The binder, an antibody Fv, covered a patch of strands and loops on a bacterial Mth938-like domain-containing protein. This surface offered hydrophobic side chains flanked by accessible backbone groups, a tryptophan-bearing loop, and the last residues of the chain. All structures and effects on binding described here were computed, not measured, and may be mistaken.

Target sequence: MKIENYSFGRITIDGKTYISDVIIYPGKVDASWWRKEGHNLQVVDLTDVIKAKPDMLIIGTGSPGLMKVPKETKSHLESQGIEVQVAITAKAVEMFNKIQSEIHQSGKDKRVIAAFHLTC

Starting Fv: VH: QVQLVQSGAEVKKPGASVKVSCKASGYNFLAYYMNWVRQAPRQGLEWMGMIVPSSDYTRYAQKFKDRVTMTRDTSTSTVYMELSSLRSEDTAVYYCARQDPKSYRGYTIDYWGQGTLVTVSS VL: DIVMTQTPLSLSVTPGQPASISCRSSESLLNNYGHNFLYWYLHKPGQPPQLLIYLASNRASGVPDRFSGSGSGTDFTLKISRVEAEDVGVYYCMQNLELSATFGGGTKVEIK

This is the structural model for those sequences.
């Protein structure tokens, strides 16, 4: 999975453009990601991510970074063995592509999921 | 108050083009999406496409993609819809309609312009 | 494209009586989070379309509580508990699942 472009409200992933919040799984994109409270990321918003048991979750907090990732949510993810990276979405996109390139070149079996808020 | 004010009615001949404007006010123009929807006489509503004003990204309904162009001017908070190679069946009222791009707000298309009548006749 | 089918094509209703409009989609509009990307609009004569219901069942701001939406997946209903003279117009369902909208054919509601 490679992110070709991101700007406010749109993201292009493997040649397909999405204009909704996304979760990027290995081999698929959930383009209907919904949060119970829009700017407050809760464990319930990440149930399918947790079930997928990734090694790492990269969280994009929106274009201006208004989505909050509470300490409780981060701690819960870490207690499940998931490494958590949080940044504004533009930076999170850069991190995702860098990590995916490193995994591809190394041949490591590391599973990375990304959850991106695209707007404010 | 959110307002979408469209340009006035137009009369065109077959084969011509029309460009309808939609000036937005009362909200952050770059934080929302804009849709274009038309209604021909005695017909239902028909979605034509949308634009993301902040990035100039567009998405068009398949029926119109070879004839429609949507653009914007961020300095005037205005979107435009241009339809080329006009035919008599393009006679319709054309609406711009604002869309909230946030998932938890339902992606609602909530505020509509007043409509612009375009008449195509020989 | 997702096809939206509305029934009936028209309704003639005595004031104060209920009305019910059906909308069916060619594909499920339900996402993995339990939300149906189904919307209801009213197009009154001489006015632009007005949003009534979003995500199948939520009333938009300022919409009277006599309007209610229900349904899930492919089968949806708009109900008006007591039709008033101001409710005259054409009702449209719309899907917006991948933000590439399609409308139903419309249901004209008249007072008899």
């Amino acid at each position: 999975m490679k992110i070709e472009n991101y700007s406010f409200g749109r993201i292009t992933i493997d040649g397909k453009t999405y204009i909704s919040d996304v979760i990027i799984y290995p081999g698929k994109v959930d383009a209907s990601w919904w949060r119970k409270e829009g700017h407050n990321l809760q464990v319930v918003d990440l149930t399918d991510v947790i079930k997928a048991k990734p090694d790492m979750l990269i969280i994009g907090t929106g274009s201006p970074g208004l989505m909050k990732v509470p300490k409780e949510t981060k701690s819960h993810l870490e207690s499940q063995g998931i490494e958590v990276q949080v940044a504004i979405t533009a930076k999170a996109v850069e991190m995702f592509n860098k990590i995916q390139s490193e995994i591809h070149q190394s041949g490591k079996d590391k599973r990375v999921i990304a959850a991106f808020h695209l707007t404010c | 108050q959110v307002q979408l004010v469209q340009s006035g009615a137009e009369v065109k001949k077959p084969g011509a083009s029309v460009k309808v404007s939609c000036k937005a006010s009362g909200y952050n123009f770059l934080a929302y999406y804009m849709n274009w929807v038309r209604q021909a006489p005695r017909q239902g509503l028909e979605w034509m496409g949308m634009i993301v004003p902040s990035s100039d990204y567009t998405r068009y309904a398949q029926k119109f993609k070879d004839r429609v162009t949507m653009t914007r001017d961020t300095s005037t908070s205005t979107v435009y819809m241009e339809l080329s190679s006009l035919r008599s069946e393009d006679t319709a009222v054309y609406y711009c309609a604002r869309q909230d791009p946030k998932s938890y707000r339902g992606y609602t298309i909530d505020y509509w312009g007043q409509g612009t009548l375009v008449t195509v006749s020989s | 494209d997702i096809v939206m089918t509305q029934t009936p094509l028209s309704l003639s209703v005595t004031p104060g009586q209920p009305a019910s409009i059906s909308c069916r989609s060619s594909e499920s509009l339900l996402n993995n989070y339990g939300h149906n990307f189904l919307y209801w609009y009213l197009h009154k004569p001489g006015q632009p379309p007005q949003l009534l219901i979003y995500l199948a069942s939520n009333r938009a701001s300022g919409v009277p509580d006599r309007f209610s939406g229900s349904g899930s997946g492919t089968d949806f209903t708009l109900k008006i508990s007591r039709v008033e003279a101001e409710d005259v117009g054409v009702y449209y369902c719309m899907q917006n699942l991948e933000l590439s909208a399609t409308f139903g054919g419309g249901t004209k509601v008249e007072i008899k």

Residues were numbered sequentially along each chain, not by an antibody scheme, and binder residues carry the label VH or VL. At the start, VH Y33, VH M50, VH Y57, VH R59 and VL L99 gathered around target I19, while target W34 lay against CDR-H3, CDR-L1 and CDR-L2. Each design was built from and compared with the baseline, the best sequence up to that point.

Design 1, VH S103I in CDR-H3, was predicted to weaken binding severely. The serine had rested against target W34. With isoleucine, the complex could not be modelled reliably, so there were no new contacts to read. A bulky, branched side chain may not have fitted beside the tryptophan. The starting Fv remained the baseline.

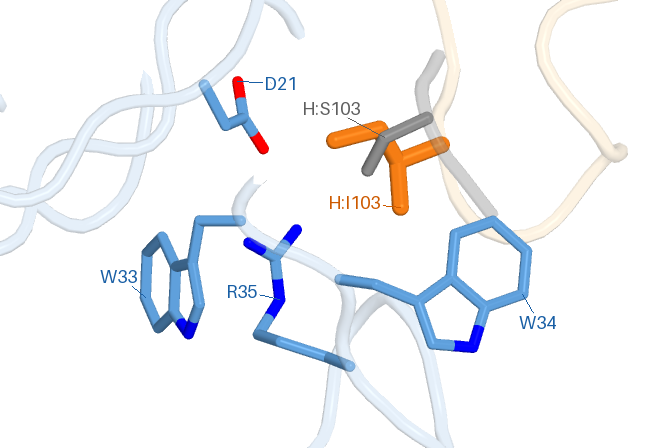
VH S103I near target D21, W33, W34 and R35, with the old side chain in gray, the new one in orange and target residues in blue. Throughout, dashed lines are the polar contacts of just the one model drawn; the text follows the consensus of the predictions, so the two can differ.

Design 2 combined VH Y33Q in CDR-H1 with VH Y107L in CDR-H3, and computed binding went down sharply. VH Y33 had packed against target G9 and I19 and hydrogen-bonded to the backbone of both, while VH Y107 had leaned on target S20. No dependable pose emerged for the variant. Losing both aromatic rings probably removed important support, though the cost could not be divided between the changes. Neither was kept.

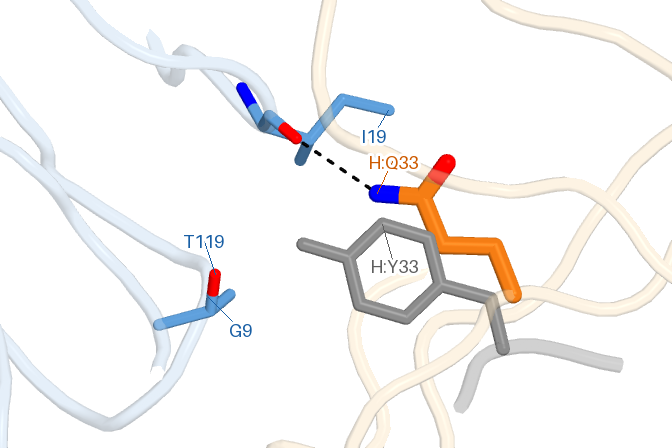
VH Y33Q beside target G9, I19 and T119.

In design 3, VH S54F in CDR-H2 was predicted to be tolerated, with no clear gain. Serine had touched target F8 and formed a hydrogen bond to its backbone. Phenylalanine kept the packing but lost the bond, perhaps trading a polar interaction for nonpolar contact of similar worth. The baseline kept its serine.

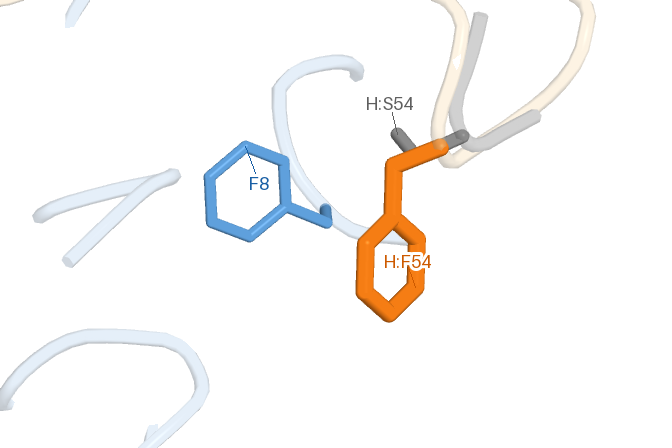
VH S54F next to target F8.

Design 4 carried VH K102E in CDR-H3 and was predicted to boost binding. Lysine had only grazed target T119 and C120, whereas glutamate hydrogen-bonded to T119 and to the backbone of C120. A carboxylate can accept hydrogen bonds from hydroxyl and amide groups, which lysine cannot do, and this likely suited the end of the target chain. The design became the baseline.

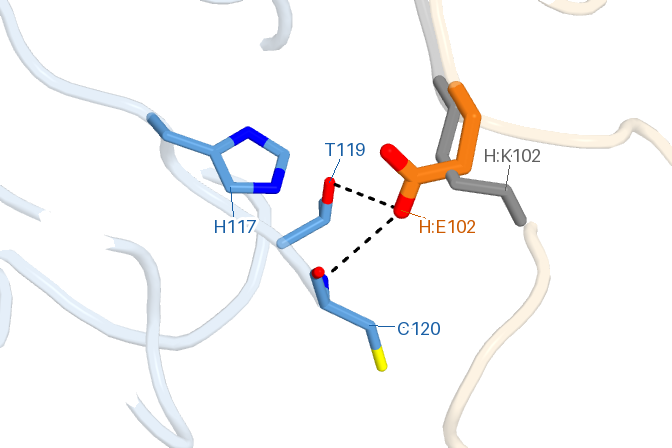
VH K102E with target H117, T119 and C120.

Design 5, VH Y104F in CDR-H3, left computed binding about level. Tyrosine had lain against target G38, and phenylalanine reached both G38 and H39 in the same target loop. The hydroxyl therefore seemed dispensable as long as the ring stayed. The change was not carried forward.

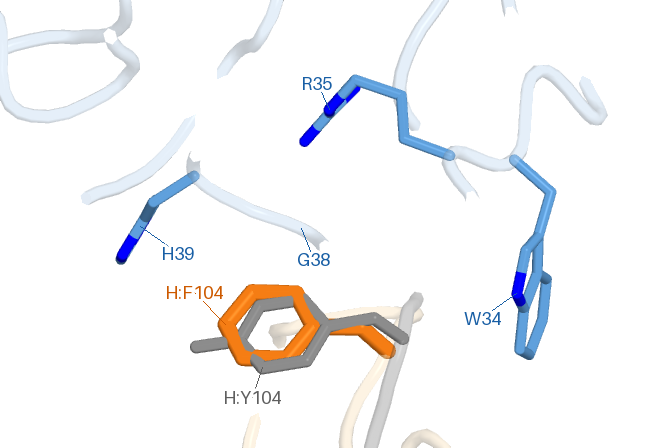
VH Y104F alongside target W34, R35, G38 and H39.

Design 6 paired VH P101Y in CDR-H3 with VL Y33L in CDR-L1, a combination predicted to be highly damaging. The proline had sat against target T119. The VL tyrosine had hydrogen-bonded to target D30 and spread across target S32, W33 and W34. The variant could not be placed on the target with confidence. Leucine has no hydroxyl for that bond, and replacing proline may have loosened CDR-H3, so either change could have been responsible. Both were dropped.

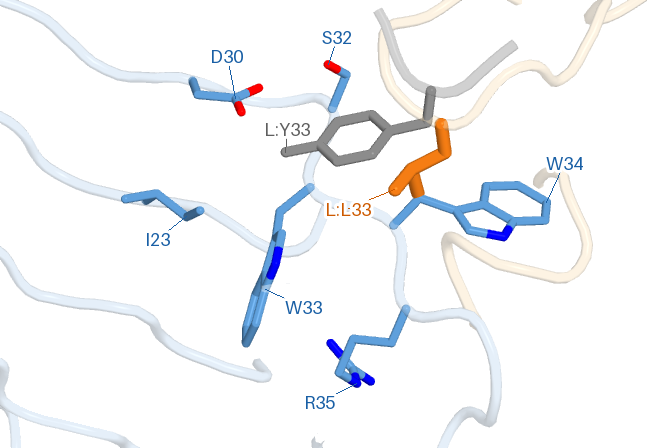
VL Y33L, with the variant laid onto the earlier design's pose, near target D30, S32, W33 and W34.

With VL F37V in CDR-L1, design 7 was predicted to bind about as well as the baseline. Both side chains contacted target W34. Elsewhere, VL H35 lost its hydrogen bond to that tryptophan, VH S103 gained one to the backbone of target R35, and VH S55 and VH Y104 picked up contacts with target R10 and E37, respectively. These shifts may have cancelled out, and the baseline stood.

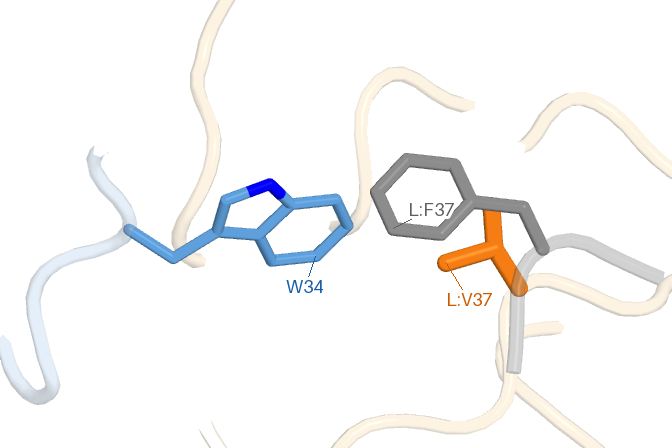
VL F37V beside target W34.

Design 8 introduced VL H35K in CDR-L1, and computed binding went up. Histidine had both packed against target W34 and hydrogen-bonded to it, while lysine kept only the packing. However, the backbone of VH S103 now bonded to target W34, and VL N31 gained packing and a backbone hydrogen bond at target S32, although VL L55 lost touch with the tryptophan. The flexible lysine may have let its neighbours settle more favorably. This change joined VH K102E in the baseline.

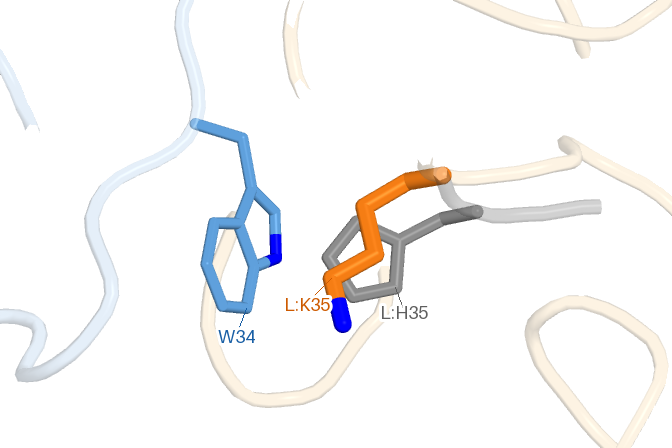
VL H35K next to target W34.

In design 9, VH Y57W in CDR-H2 was predicted to diminish binding. Tryptophan covered the same target residues as tyrosine, namely R10, T17 and I19. VL L55 regained target W34, but VH Y33 stopped packing against target I19, VL N31 stopped packing against target S32, and the backbone bond from VH S103 to target W34 disappeared. The larger ring apparently disturbed the fit without reaching anything new. Tyrosine was retained.

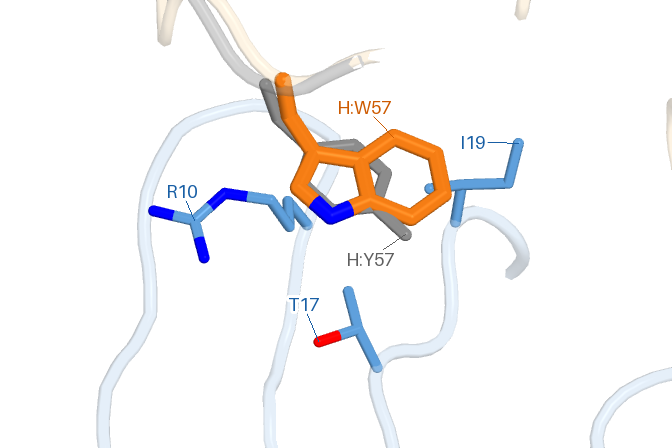
VH Y57W with target R10, T17 and I19.

Design 10 brought together VH A31Y in CDR-H1 and VL F37L in CDR-L1 and was predicted to strengthen binding greatly. Alanine had scarcely reached target F8 and C120, and tyrosine packed against both. VL F37 had no persistent contact in this baseline, and leucine merely brushed target W34. VH Y107 shifted from target S20 to W34, and VL L55 returned to that tryptophan. The hydrogen bonds from VH S103 to target W34 and from VL N31 to target S32 were lost. An aromatic ring filling the space beside two nonpolar target residues was a plausible source of the gain, but neither change was tested alone. Both entered the baseline.

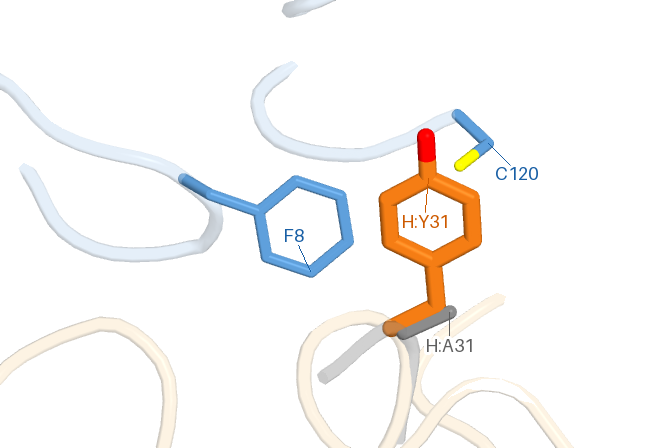
VH A31Y near target F8 and C120.

Computed binding fell steeply in design 11, which carried VH V52A in CDR-H2 and VH P101R in CDR-H3. Valine had lightly touched target F8 and I19, and alanine kept only the faint contact with I19. Arginine packed against target T119 as proline had, and added hydrogen bonds to the backbone of target G9 and I19. Yet VH Y33 lost its hold on target G9, and VH S54 lost its bond to target F8. VH S55 reached target R10, while VH E102 came near the like charge of target D21. Arginine may have competed with VH Y33 for the same backbone, though its effect was not isolated. The pair was discarded.

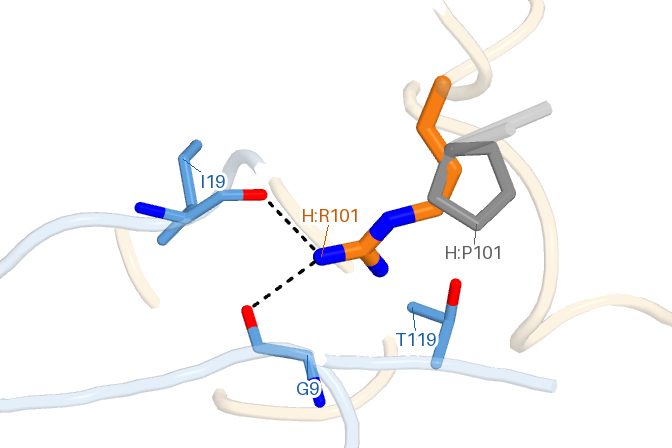
VH P101R alongside target G9, I19 and T119.

Design 12, VH S54A, was predicted to be roughly neutral. Alanine stayed against target F8 without serine's hydrogen bond, while VH Y33 gained contact with target T119 and VH S55 with target R10. As with phenylalanine, the bond appeared replaceable. The baseline did not change.

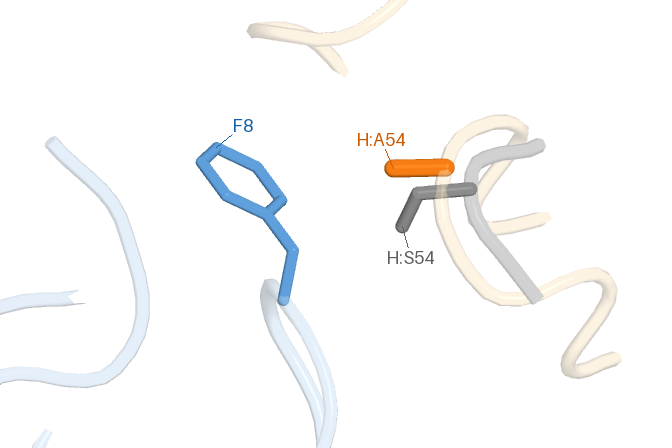
VH S54A beside target F8.

Design 13 reversed a charge with VH E102R and was predicted to weaken binding substantially. Glutamate's hydrogen bonds to target T119 and C120 gave way to glancing contact, much as with the original lysine, and a new contact between VH S55 and target R10 did not compensate. The site seemed to call for a hydrogen-bond acceptor, so glutamate stayed.

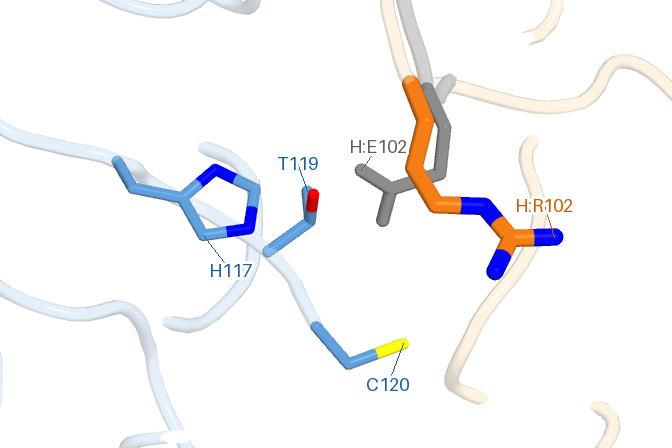
VH E102R near target H117, T119 and C120.

VH S54I, in design 14, was predicted to be very damaging. Isoleucine still touched target F8 but lacked the backbone bond, and VH Y33 no longer packed against target G9. Neither the missing bond nor size alone explained this, since alanine and phenylalanine had been tolerated. Isoleucine's branching close to the backbone may have strained the loop or crowded its neighbours. Serine was kept.

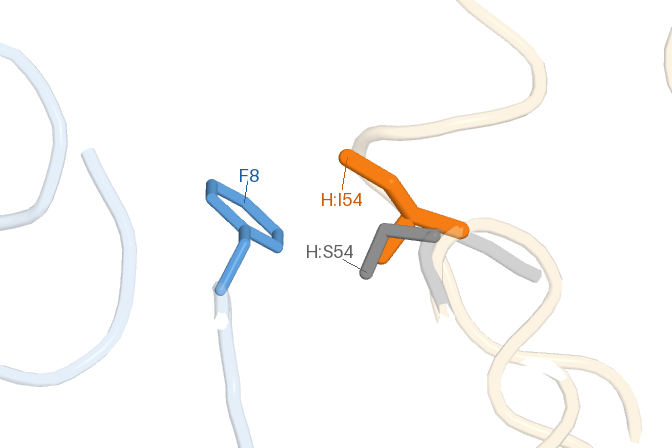
VH S54I with target F8.

Design 15 carried VH E102S, and computed binding went far down. Where glutamate had bonded to target T119 and C120, serine made no lasting contact, probably because it was too short to span the gap. This suggested that glutamate contributed through its own interactions, beyond simply removing a positive charge. The change was rejected.

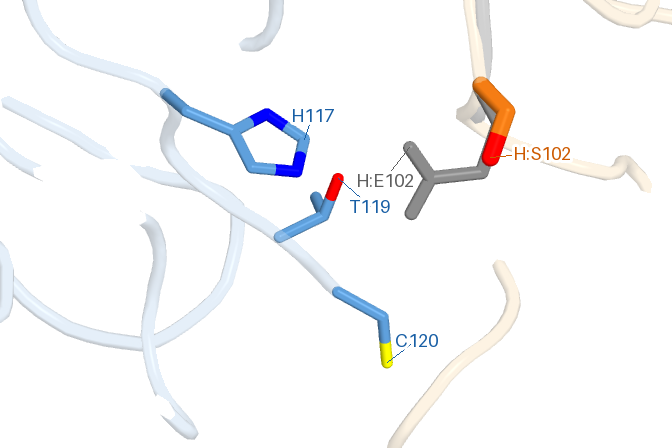
VH E102S beside target H117, T119 and C120.

In design 16, VH Y104I in CDR-H3 and VL L99N in CDR-L3 were together predicted to diminish binding markedly. Isoleucine kept the tyrosine's contact with target G38 and added target E37. Asparagine stayed against target I19, as leucine had, and gained a hydrogen bond to target S20. The contacts thus did not explain the loss. Removing a flat ring or placing a polar amide against a hydrophobic side chain could each have been costly, and neither change was adopted.

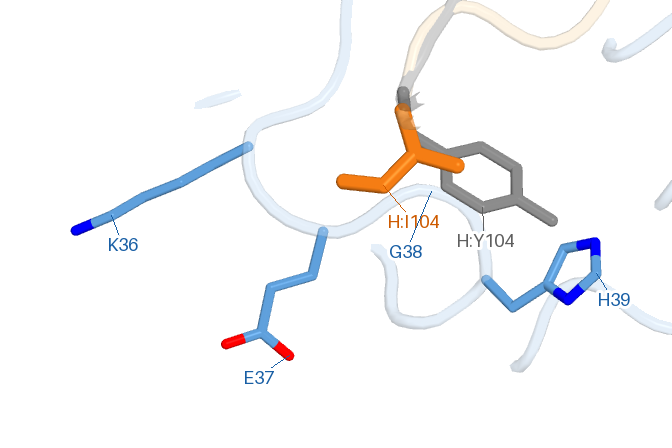
VH Y104I near target K36, E37, G38 and H39.

Design 17, VH Y107A, was predicted to weaken binding by a large margin. Alanine still contacted target W34, as tyrosine had. The losses lay elsewhere: VH Y33 no longer packed against target G9 and I19, and VH R59 lost its hydrogen bond to the backbone of target T17. The tyrosine may have braced the wider interface, and it remained in the baseline.

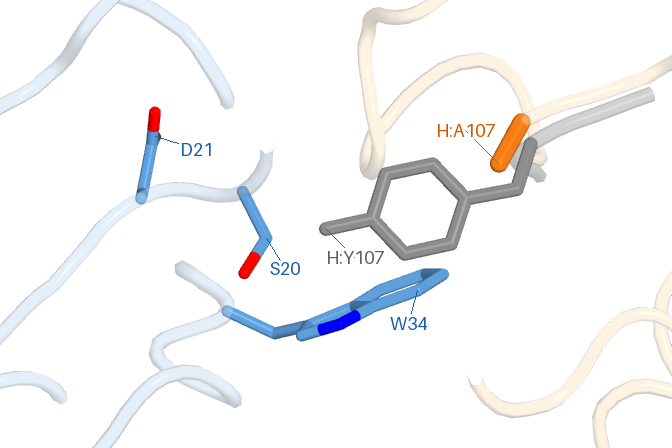
VH Y107A with target S20, D21 and W34.

The best overall was design 10, which carried VH A31Y, VH K102E, VL H35K and VL F37L. It was predicted to bind far more strongly than the starting Fv, and its interface was modelled with confidence.

Final Fv: VH: QVQLVQSGAEVKKPGASVKVSCKASGYNFLYYYMNWVRQAPRQGLEWMGMIVPSSDYTRYAQKFKDRVTMTRDTSTSTVYMELSSLRSEDTAVYYCARQDPESYRGYTIDYWGQGTLVTVSS VL: DIVMTQTPLSLSVTPGQPASISCRSSESLLNNYGKNLLYWYLHKPGQPPQLLIYLASNRASGVPDRFSGSGSGTDFTLKISRVEAEDVGVYYCMQNLELSATFGGGTKVEIK

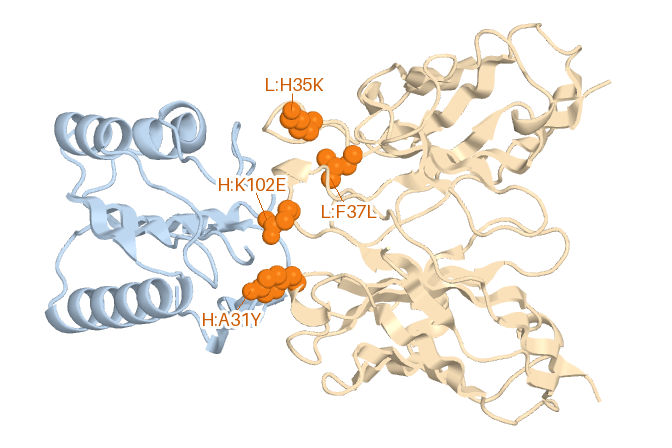
The whole final complex, with the target in pale blue, the binder in pale orange and the side chains that differ from the start as orange spheres.

Taken together, the predictions favored a binder that covered the target's nonpolar side chains while hydrogen-bonding to the backbone beside them. Around target I19, this meant tyrosines at VH 33 and VH 57, supported by VH M50, VH R59 and VL L99. Target T119 and C120 favored a long hydrogen-bond acceptor, glutamate, at VH 102, and tyrosine at VH 31, introduced with leucine at VL 37, bridged target F8 and C120. Target W34 was best surrounded by a small residue at VH 103, tyrosines at VH 107 and VL 33, lysine at VL 35 and leucine at VL 55. VH 104 accepted tyrosine or phenylalanine, and VH 54 accepted serine, alanine or phenylalanine.

The predictions disfavored isoleucine at VH 54 or VH 103, a basic or short side chain at VH 102, tryptophan at VH 57 and alanine at VH 107. Replacing VH Y33, VH V52, VH P101, VL Y33 or VL L99 also fared poorly, though each was tested only in a pair. Extra hydrogen bonds were not enough in themselves, and the favored designs added contacts while leaving the packing around target G9 and I19 intact.